# Stepwise mutation of a nanobody against a bacterial adhesin

The target was an adhesin from Pseudomonadota.

Target sequence: MAGDVEKGTTGEAGSVTGGRPTPKQSEIDVGNDLPEGAIPQPSFKDGESVPYGTPGSVRPDYCVGNICSIEVKNYNIETNSSGLIDNVSKQAIQRAENLPDGMVQDIVIDTRGQSVTQVQRDIIKEVIIAKSGGIIKSNNIRFR

Starting nanobody, numbered sequentially along the chain: EVQLVESGGGLVQAGGSLRLSCVASGISVATAPLAWYRQPPGNERDWVATIVRHKLYYADSVKGRFTVSRDNAKNTLYLQMNSLEPEDTATYYCWDLTRDIWGQGTLVTVSS

Computed backbone of the complex, before any changes:
């Protein structure tokens, strides 16, 4: 999917002024909050673990136990909430196809340095749930 | 070319049952992520249920009443709807989640 922000995306994700972390820093910070044993960047295809770089595989930012799709997103909510929603929803579908059975998808949206209201958070969650075909549940979308 | 064709809609009394069919061509029902949505009259489309591989997801409003299944030999996705309520009245659509392809819809009317 064009515009994948997993890593190395250079599109305008918003201003870095005012204490907003970079996408890479967001991933690092989330990783530092995870329990021991978190696996960075595991690869999966057709329900199985596969080598890094396997064509058609998915690669979440982190895997912890059966939560094997922890995705860290760092979008400018004010200017590109529709891009965030589209990216998360499409990735969720693709990951549901490729993750092993029983795995939960967990989405972390880093909004530090942004003025994001609770109404905006609620709307973003609602639309992600709807556009992902219910694959992503409300309690698996977290803002930081 | 991918096509999805829904059928099985009709008029049914509250408490009744219907089974909807979605016949696919150009994709395999066994592997494609597929969903049922419905559009009540005058409203936006609402998510009903999704199947991805063996994983099943249901909206809270239909859990326990609706069941999704497949017949891979007929390349057909089904929605079994039991204990129907007037609030289930809608046009029901089959949707290919990854290709963003919708069927034409089939109308279900639940009378009280």
């Amino acid at each position: 999917m064009a515009g994948d922000v997993e890593k190395g995306t250079t599109g305008e994700a918003g201003s870095v002024t005012g204490g907003r972390p970079t996408p890479k820093q967001s991933e690092i910070d989330v990783g530092n909050d995870l329990p021991e044993g978190a696996i960075p960047q595991p690869s999966f295809k057709d329900g199985e673990s596969v080598p890094y770089g396997t064509p058609g595989s998915v690669r979440p930012d982190y895997c912890v136990g059966n939560i094997c799709s922890i995705e860290v997103k760092n979008y400018n909510i004010e200017t590109n909430s529709s891009g965030l929603i589209d990216n998360v929803s499409k990735q969720a579908i693709q990951r549901a196809e490729n993750l092993p059975d029983g795995m939960v998808q967990d989405i972390v949206i880093d909004t530090r340095g942004q003025s994001v209201t609770q109404v905006q958070r609620d709307i973003i969650k609602e639309v992600i749930i709807a556009k992902s075909g219910g694959i992503i549940k409300s309690n698996n979308i977290r803002f930081r | 070319e991918v096509q999805l064709v829904e059928s099985g809609g009709g008029l049914v009394q509250a408490g009744g049952s219907l089974r909807l069919s979605c016949v696919a061509s150009g994709i395999s029902v066994a592997t494609a992520p597929l969903a049922w949505y419905r559009q009540p009259p005058g409203n936006e489309r609402d998510w009903v249920a999704t199947i991805v591989r063996h994983k099943l997801y249901y909206a809270d409003s239909v859990k326990g009443r609706f069941t999704v299944s497949r017949d891979n030999a007929k390349n057909t996705l089904y929605l079994q709807m039991n204990s129907l309520e007037p609030e289930d009245t809608a046009t029901y659509y089959c949707w290919d989640l990854t290709r963003d392809i919708w069927g034409q819809g089939t109308l279900v009317t639940v009378s009280s």

All structures and outcomes described here were computed, and none was confirmed by experiment.

## Step 1: Y57K

With Y57K, the modelled interface deteriorated sharply. In CDR2 of the nanobody, Y57 had rested against target I135, whereas the lysine variant could not be placed on the target with confidence. A flexible, charged side chain was probably a poor substitute for a ring covering this hydrophobic residue. The starting design remained the parent.

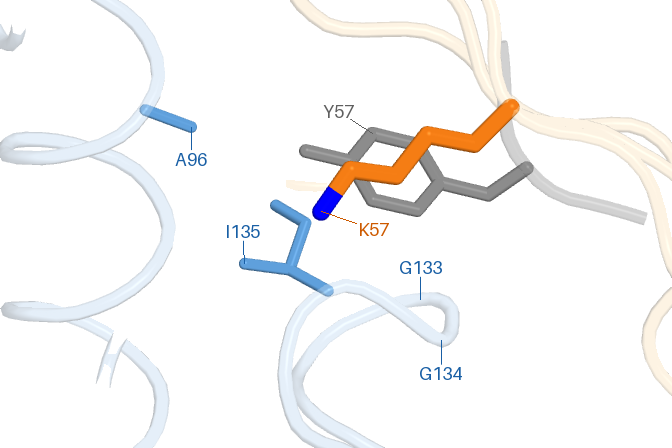
Y57K near target A96, G133, G134 and I135, with the old side chain in gray, the new one in orange and target residues in blue. These views use one predicted model apiece and draw its polar contacts as dashes; the description keeps to bonds found in a majority of the models.

## Step 2: T31V

T31V, in CDR1, left predicted binding essentially unchanged. Threonine and valine alike only grazed target E97, so exchanging a hydroxyl for a methyl group presumably mattered little at this margin of the interface. The mutation was not kept.

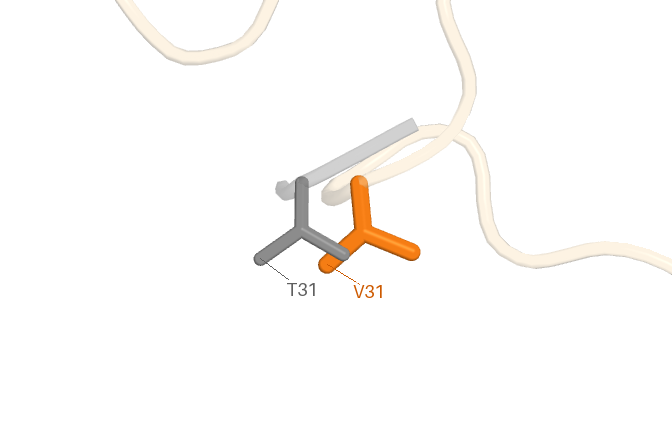
T31V, with no target residue close enough to be drawn.

## Step 3: L97Y

The CDR3 mutation L97Y came out behind in the prediction. Tyrosine preserved the contact that leucine had made with target I93, a helix residue, but found no new partner. Elsewhere, nanobody K55 gained a contact with target D101, while nanobody P33 lost one with target E97. The larger, more polar side chain may have shifted the fit, and it was discarded.

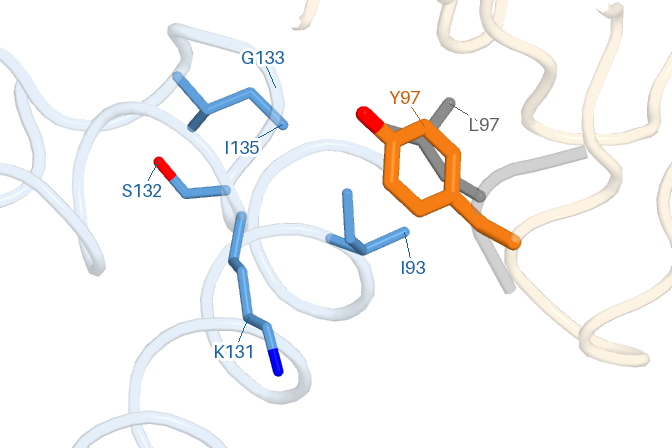
L97Y beside target I93, K131, S132, G133 and I135.

## Step 4: L97K

L97K was predicted to be harmful. Lysine still lay against target I93 and also reached target S89, forming a hydrogen bond. That bond may not have repaid the cost of bringing a charge beside a hydrophobic surface. The parent kept its leucine.

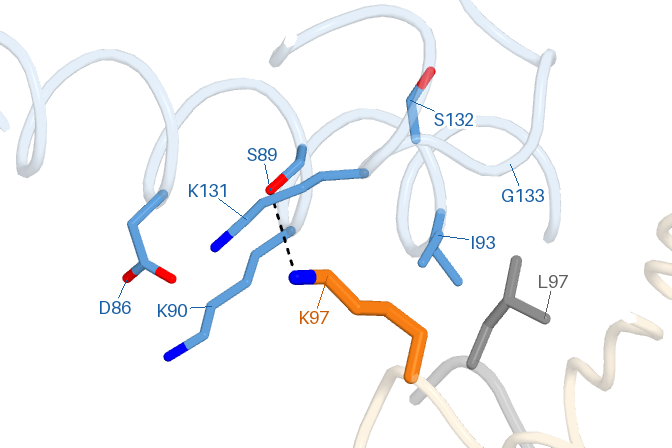
L97K among target residues including S89, K90 and I93.

## Step 5: L97F

Predicted binding was improved by L97F, which was carried forward. Phenylalanine retained leucine's contact with target I93 and extended to target S132 and G133, where a helix gives way to a loop. A wholly nonpolar ring apparently bridged these surfaces in a way that leucine and tyrosine had not.

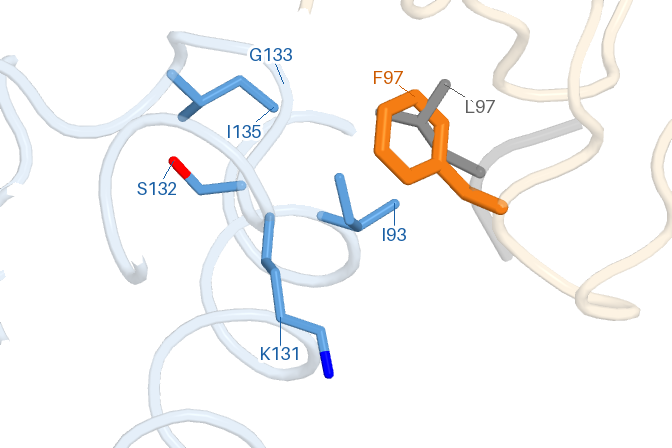
L97F with target I93, K131, S132, G133 and I135.

## Step 6: V52N

V52N came out far behind the new parent in the prediction and was dropped. This CDR2 valine had sat against target A96 and E97, and with asparagine no reliable arrangement of the complex emerged. The likely reason was that a polar amide gave up its water without finding hydrogen-bond partners on this part of the helix.

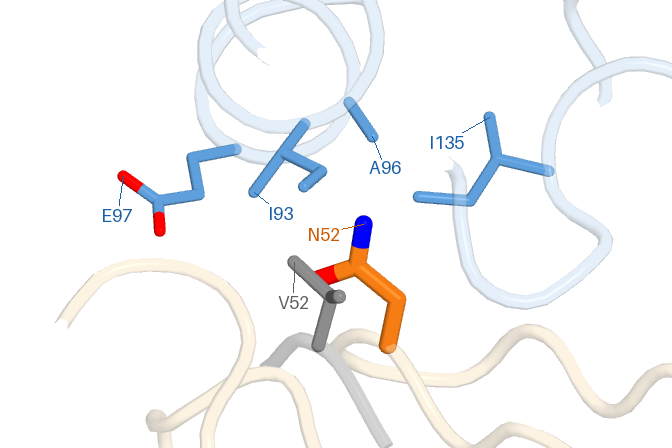
V52N facing target I93, A96, E97 and I135.

## Step 7: Y57D

Y57D greatly reduced predicted binding. The tyrosine had covered target I135, but the aspartate variant had no dependable modelled position. A short, charged side chain would be expected to offer the isoleucine little nonpolar surface. Tyrosine was retained.

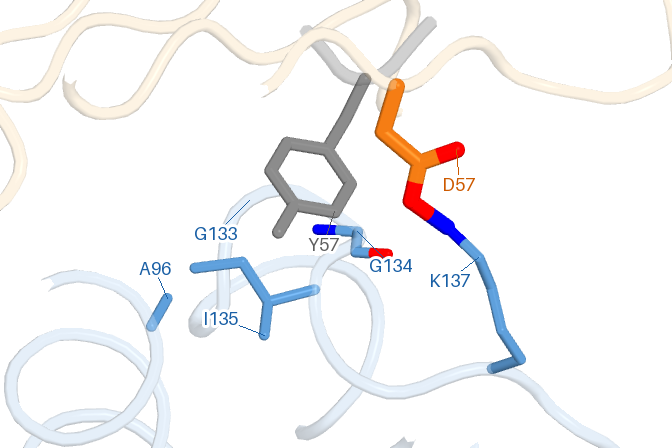
Y57D near target A96, G133, G134, I135 and K137.

## Step 8: K55I

The modelled interface deteriorated with K55I, which was not kept. The CDR2 lysine had hydrogen-bonded to the backbone of target A96 and L99, whereas isoleucine merely brushed target D101. Nanobody R53 acquired a bond to the backbone of target L99, but nanobody H54 lost its contact with D101. The rearrangement apparently failed to replace lysine's long reach and its ability to donate hydrogen bonds.

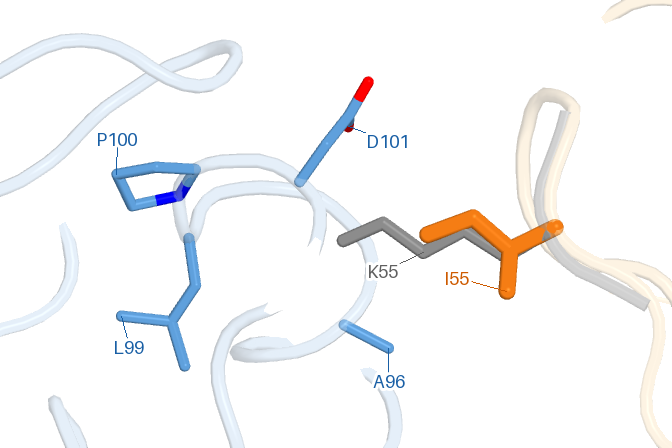
K55I beside target A96, L99, P100 and D101.

## Step 9: R53K/T98K

The pair R53K/T98K came out ahead in the prediction and became part of the parent. In CDR2, K53 reproduced the arginine's interactions: a salt bridge to target D46, and both a backbone hydrogen bond and close contact with target E97. In CDR3, T98 had lacked a consistent partner, whereas K98 formed a salt bridge with target E97. This new charge pair was a plausible source of the gain, although neither mutation was tested alone and the credit could not be assigned.

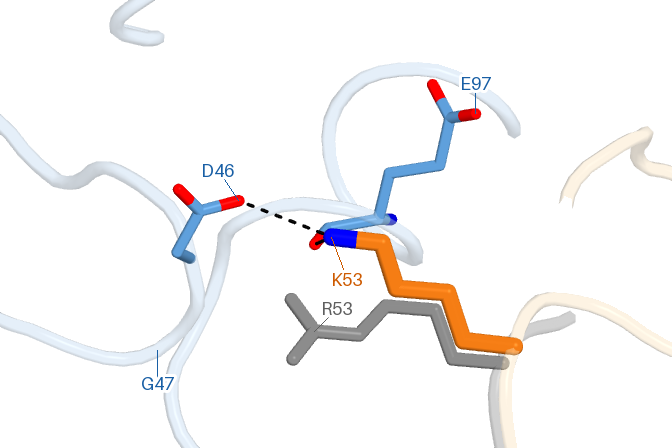
R53K with target D46, G47 and E97.

## Step 10: T50N

T50N was predicted to be severely harmful. The CDR2 threonine had fitted against target G133 and hydrogen-bonded to its backbone, while the asparagine variant yielded no trustworthy complex. Asparagine can also form hydrogen bonds, so the site probably depended on threonine's compact shape and the placement of its hydroxyl. The parent was unchanged.

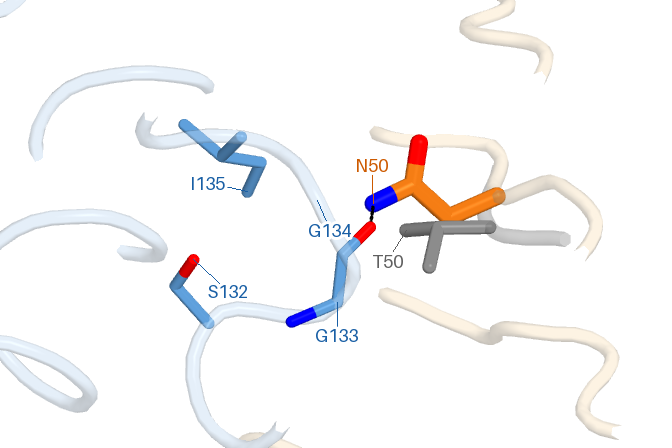
T50N next to target S132, G133, G134 and I135.

## Step 11: Y57D

Repeated on the parent carrying R53K/T98K, Y57D again fell far behind in the prediction and was rejected. Removing the ring from target I135 once more left the nanobody's placement uncertain, suggesting that the added salt bridge in CDR3 could not compensate.

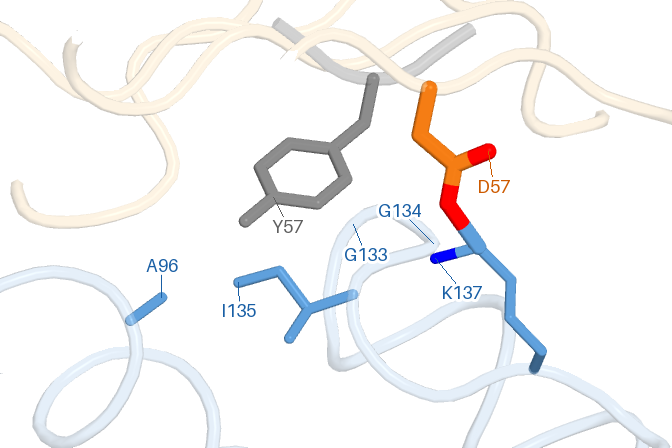
Y57D with target A96, G133, G134, I135 and K137.

## Step 12: F97L

The reversion F97L was predicted to be harmless, but brought no clear gain, and phenylalanine stayed. Leucine held on to target I93 and gave up target S132 and G133. Meanwhile, nanobody W95 came against target K131, and nanobody K98 against target I93. These contacts may have offset the loss, which would make the earlier advantage of phenylalanine dependent on the surrounding sequence.

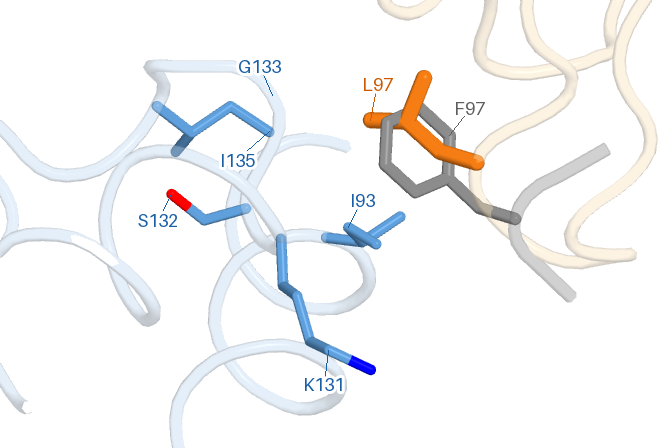
F97L beside target I93, K131, S132, G133 and I135.

## Step 13: D100K

The modelled interface improved with D100K, and this variant became the parent. Neither aspartate nor lysine at this CDR3 position touched the target consistently, so the contacts did not explain the result. A longer-range electrostatic effect was possible, since the site included the acidic target residues D46, E97 and D101.

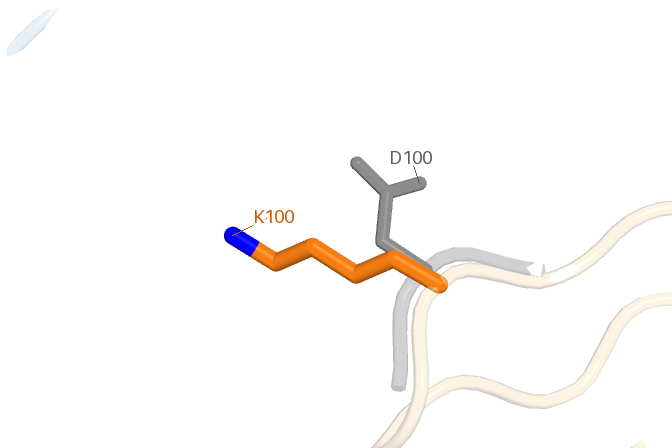
D100K, with no target residue near enough to be shown.

## Step 14: K55E

Predicted binding was reduced by K55E. The lysine's bonds to the backbone of target A96 and L99 gave way to one with the backbone of target G102, and the glutamate lay close to the like charge of target D101. Nanobody K53 also lost its salt bridge to target D46, and nanobody H54 lost its hydrogen bond and packing with D101. Repulsion may therefore have unsettled this whole stretch of CDR2. Lysine was kept.

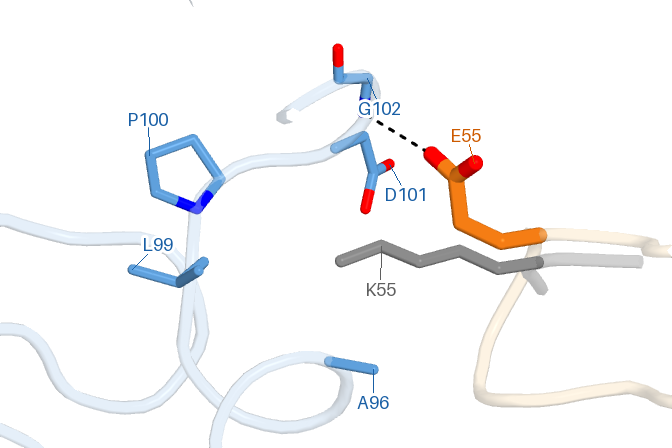
K55E near target A96, L99, P100, D101 and G102.

## Step 15: F97Y

F97Y came out behind in the prediction and was not adopted. Tyrosine contacted target I93 but, unlike phenylalanine, not target S132 or G133. Because the two side chains differ only by a hydroxyl, that group seemed poorly accommodated here, in agreement with step 3.

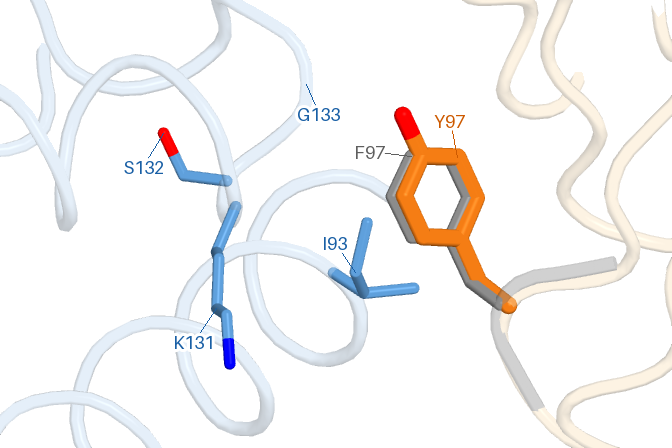
F97Y facing target I93, K131, S132 and G133.

## Step 16: Y57R

With Y57R, the modelled interface deteriorated, and tyrosine was retained. Arginine did maintain the contact with target I135. Nanobody K55 gained a salt bridge to target D101, while nanobody P33 lost its contact with target E97. The flat guanidinium group may have partly imitated the ring, which would account for a milder loss than with lysine or aspartate, although those were tested on different parents.

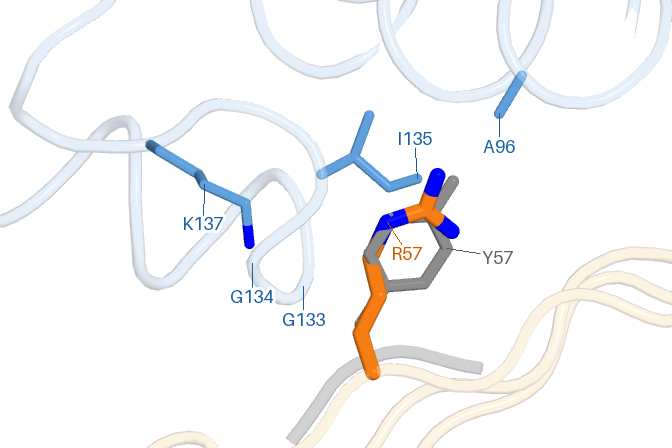
Y57R beside target A96, G133, G134, I135 and K137.

## The final design: R53K/L97F/T98K/D100K

The best design was the parent established at step 13. It came out far ahead of the starting nanobody in the prediction, and its interface was modelled with confidence.

Final sequence: EVQLVESGGGLVQAGGSLRLSCVASGISVATAPLAWYRQPPGNERDWVATIVKHKLYYADSVKGRFTVSRDNAKNTLYLQMNSLEPEDTATYYCWDFKRKIWGQGTLVTVSS

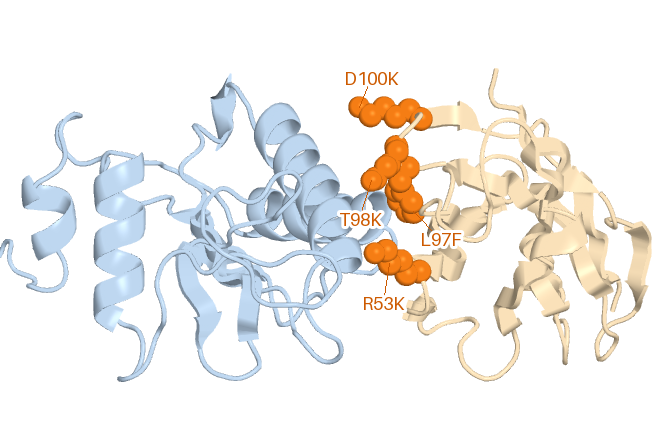
The final complex, with the target in pale blue, the nanobody in pale orange and the side chains changed by R53K/L97F/T98K/D100K as orange spheres.

## What the predictions favored

The predictions favored preserving the core of CDR2: a compact hydroxyl-bearing residue at T50 for the backbone of target G133, a small hydrophobic one at V52 against target A96 and E97, and an aromatic ring at Y57 over target I135. Alongside these, K55 supplied a long hydrogen-bond donor to the backbone of target A96 and L99, and either lysine or arginine at position 53 paired with target D46. Nanobody P33 and H54, and the framework residues Y37 and W47, also contacted the target but were never varied.

In CDR3, the predictions favored a nonpolar residue at position 97 against target I93, with phenylalanine ahead of leucine in one background and level with it in another. Positive charge also appeared to suit this loop. K98 paired with target E97, although it was introduced only together with R53K, and K100 was predicted to help without a steady contact.

The predictions disfavored asparagine at nanobody positions 50 and 52, charged residues at 57, isoleucine or glutamate at 55, and tyrosine or lysine at 97. Added positive charge accompanied gains at previously unengaged positions, but reduced predicted binding wherever it replaced a side chain covering one of the target's isoleucines.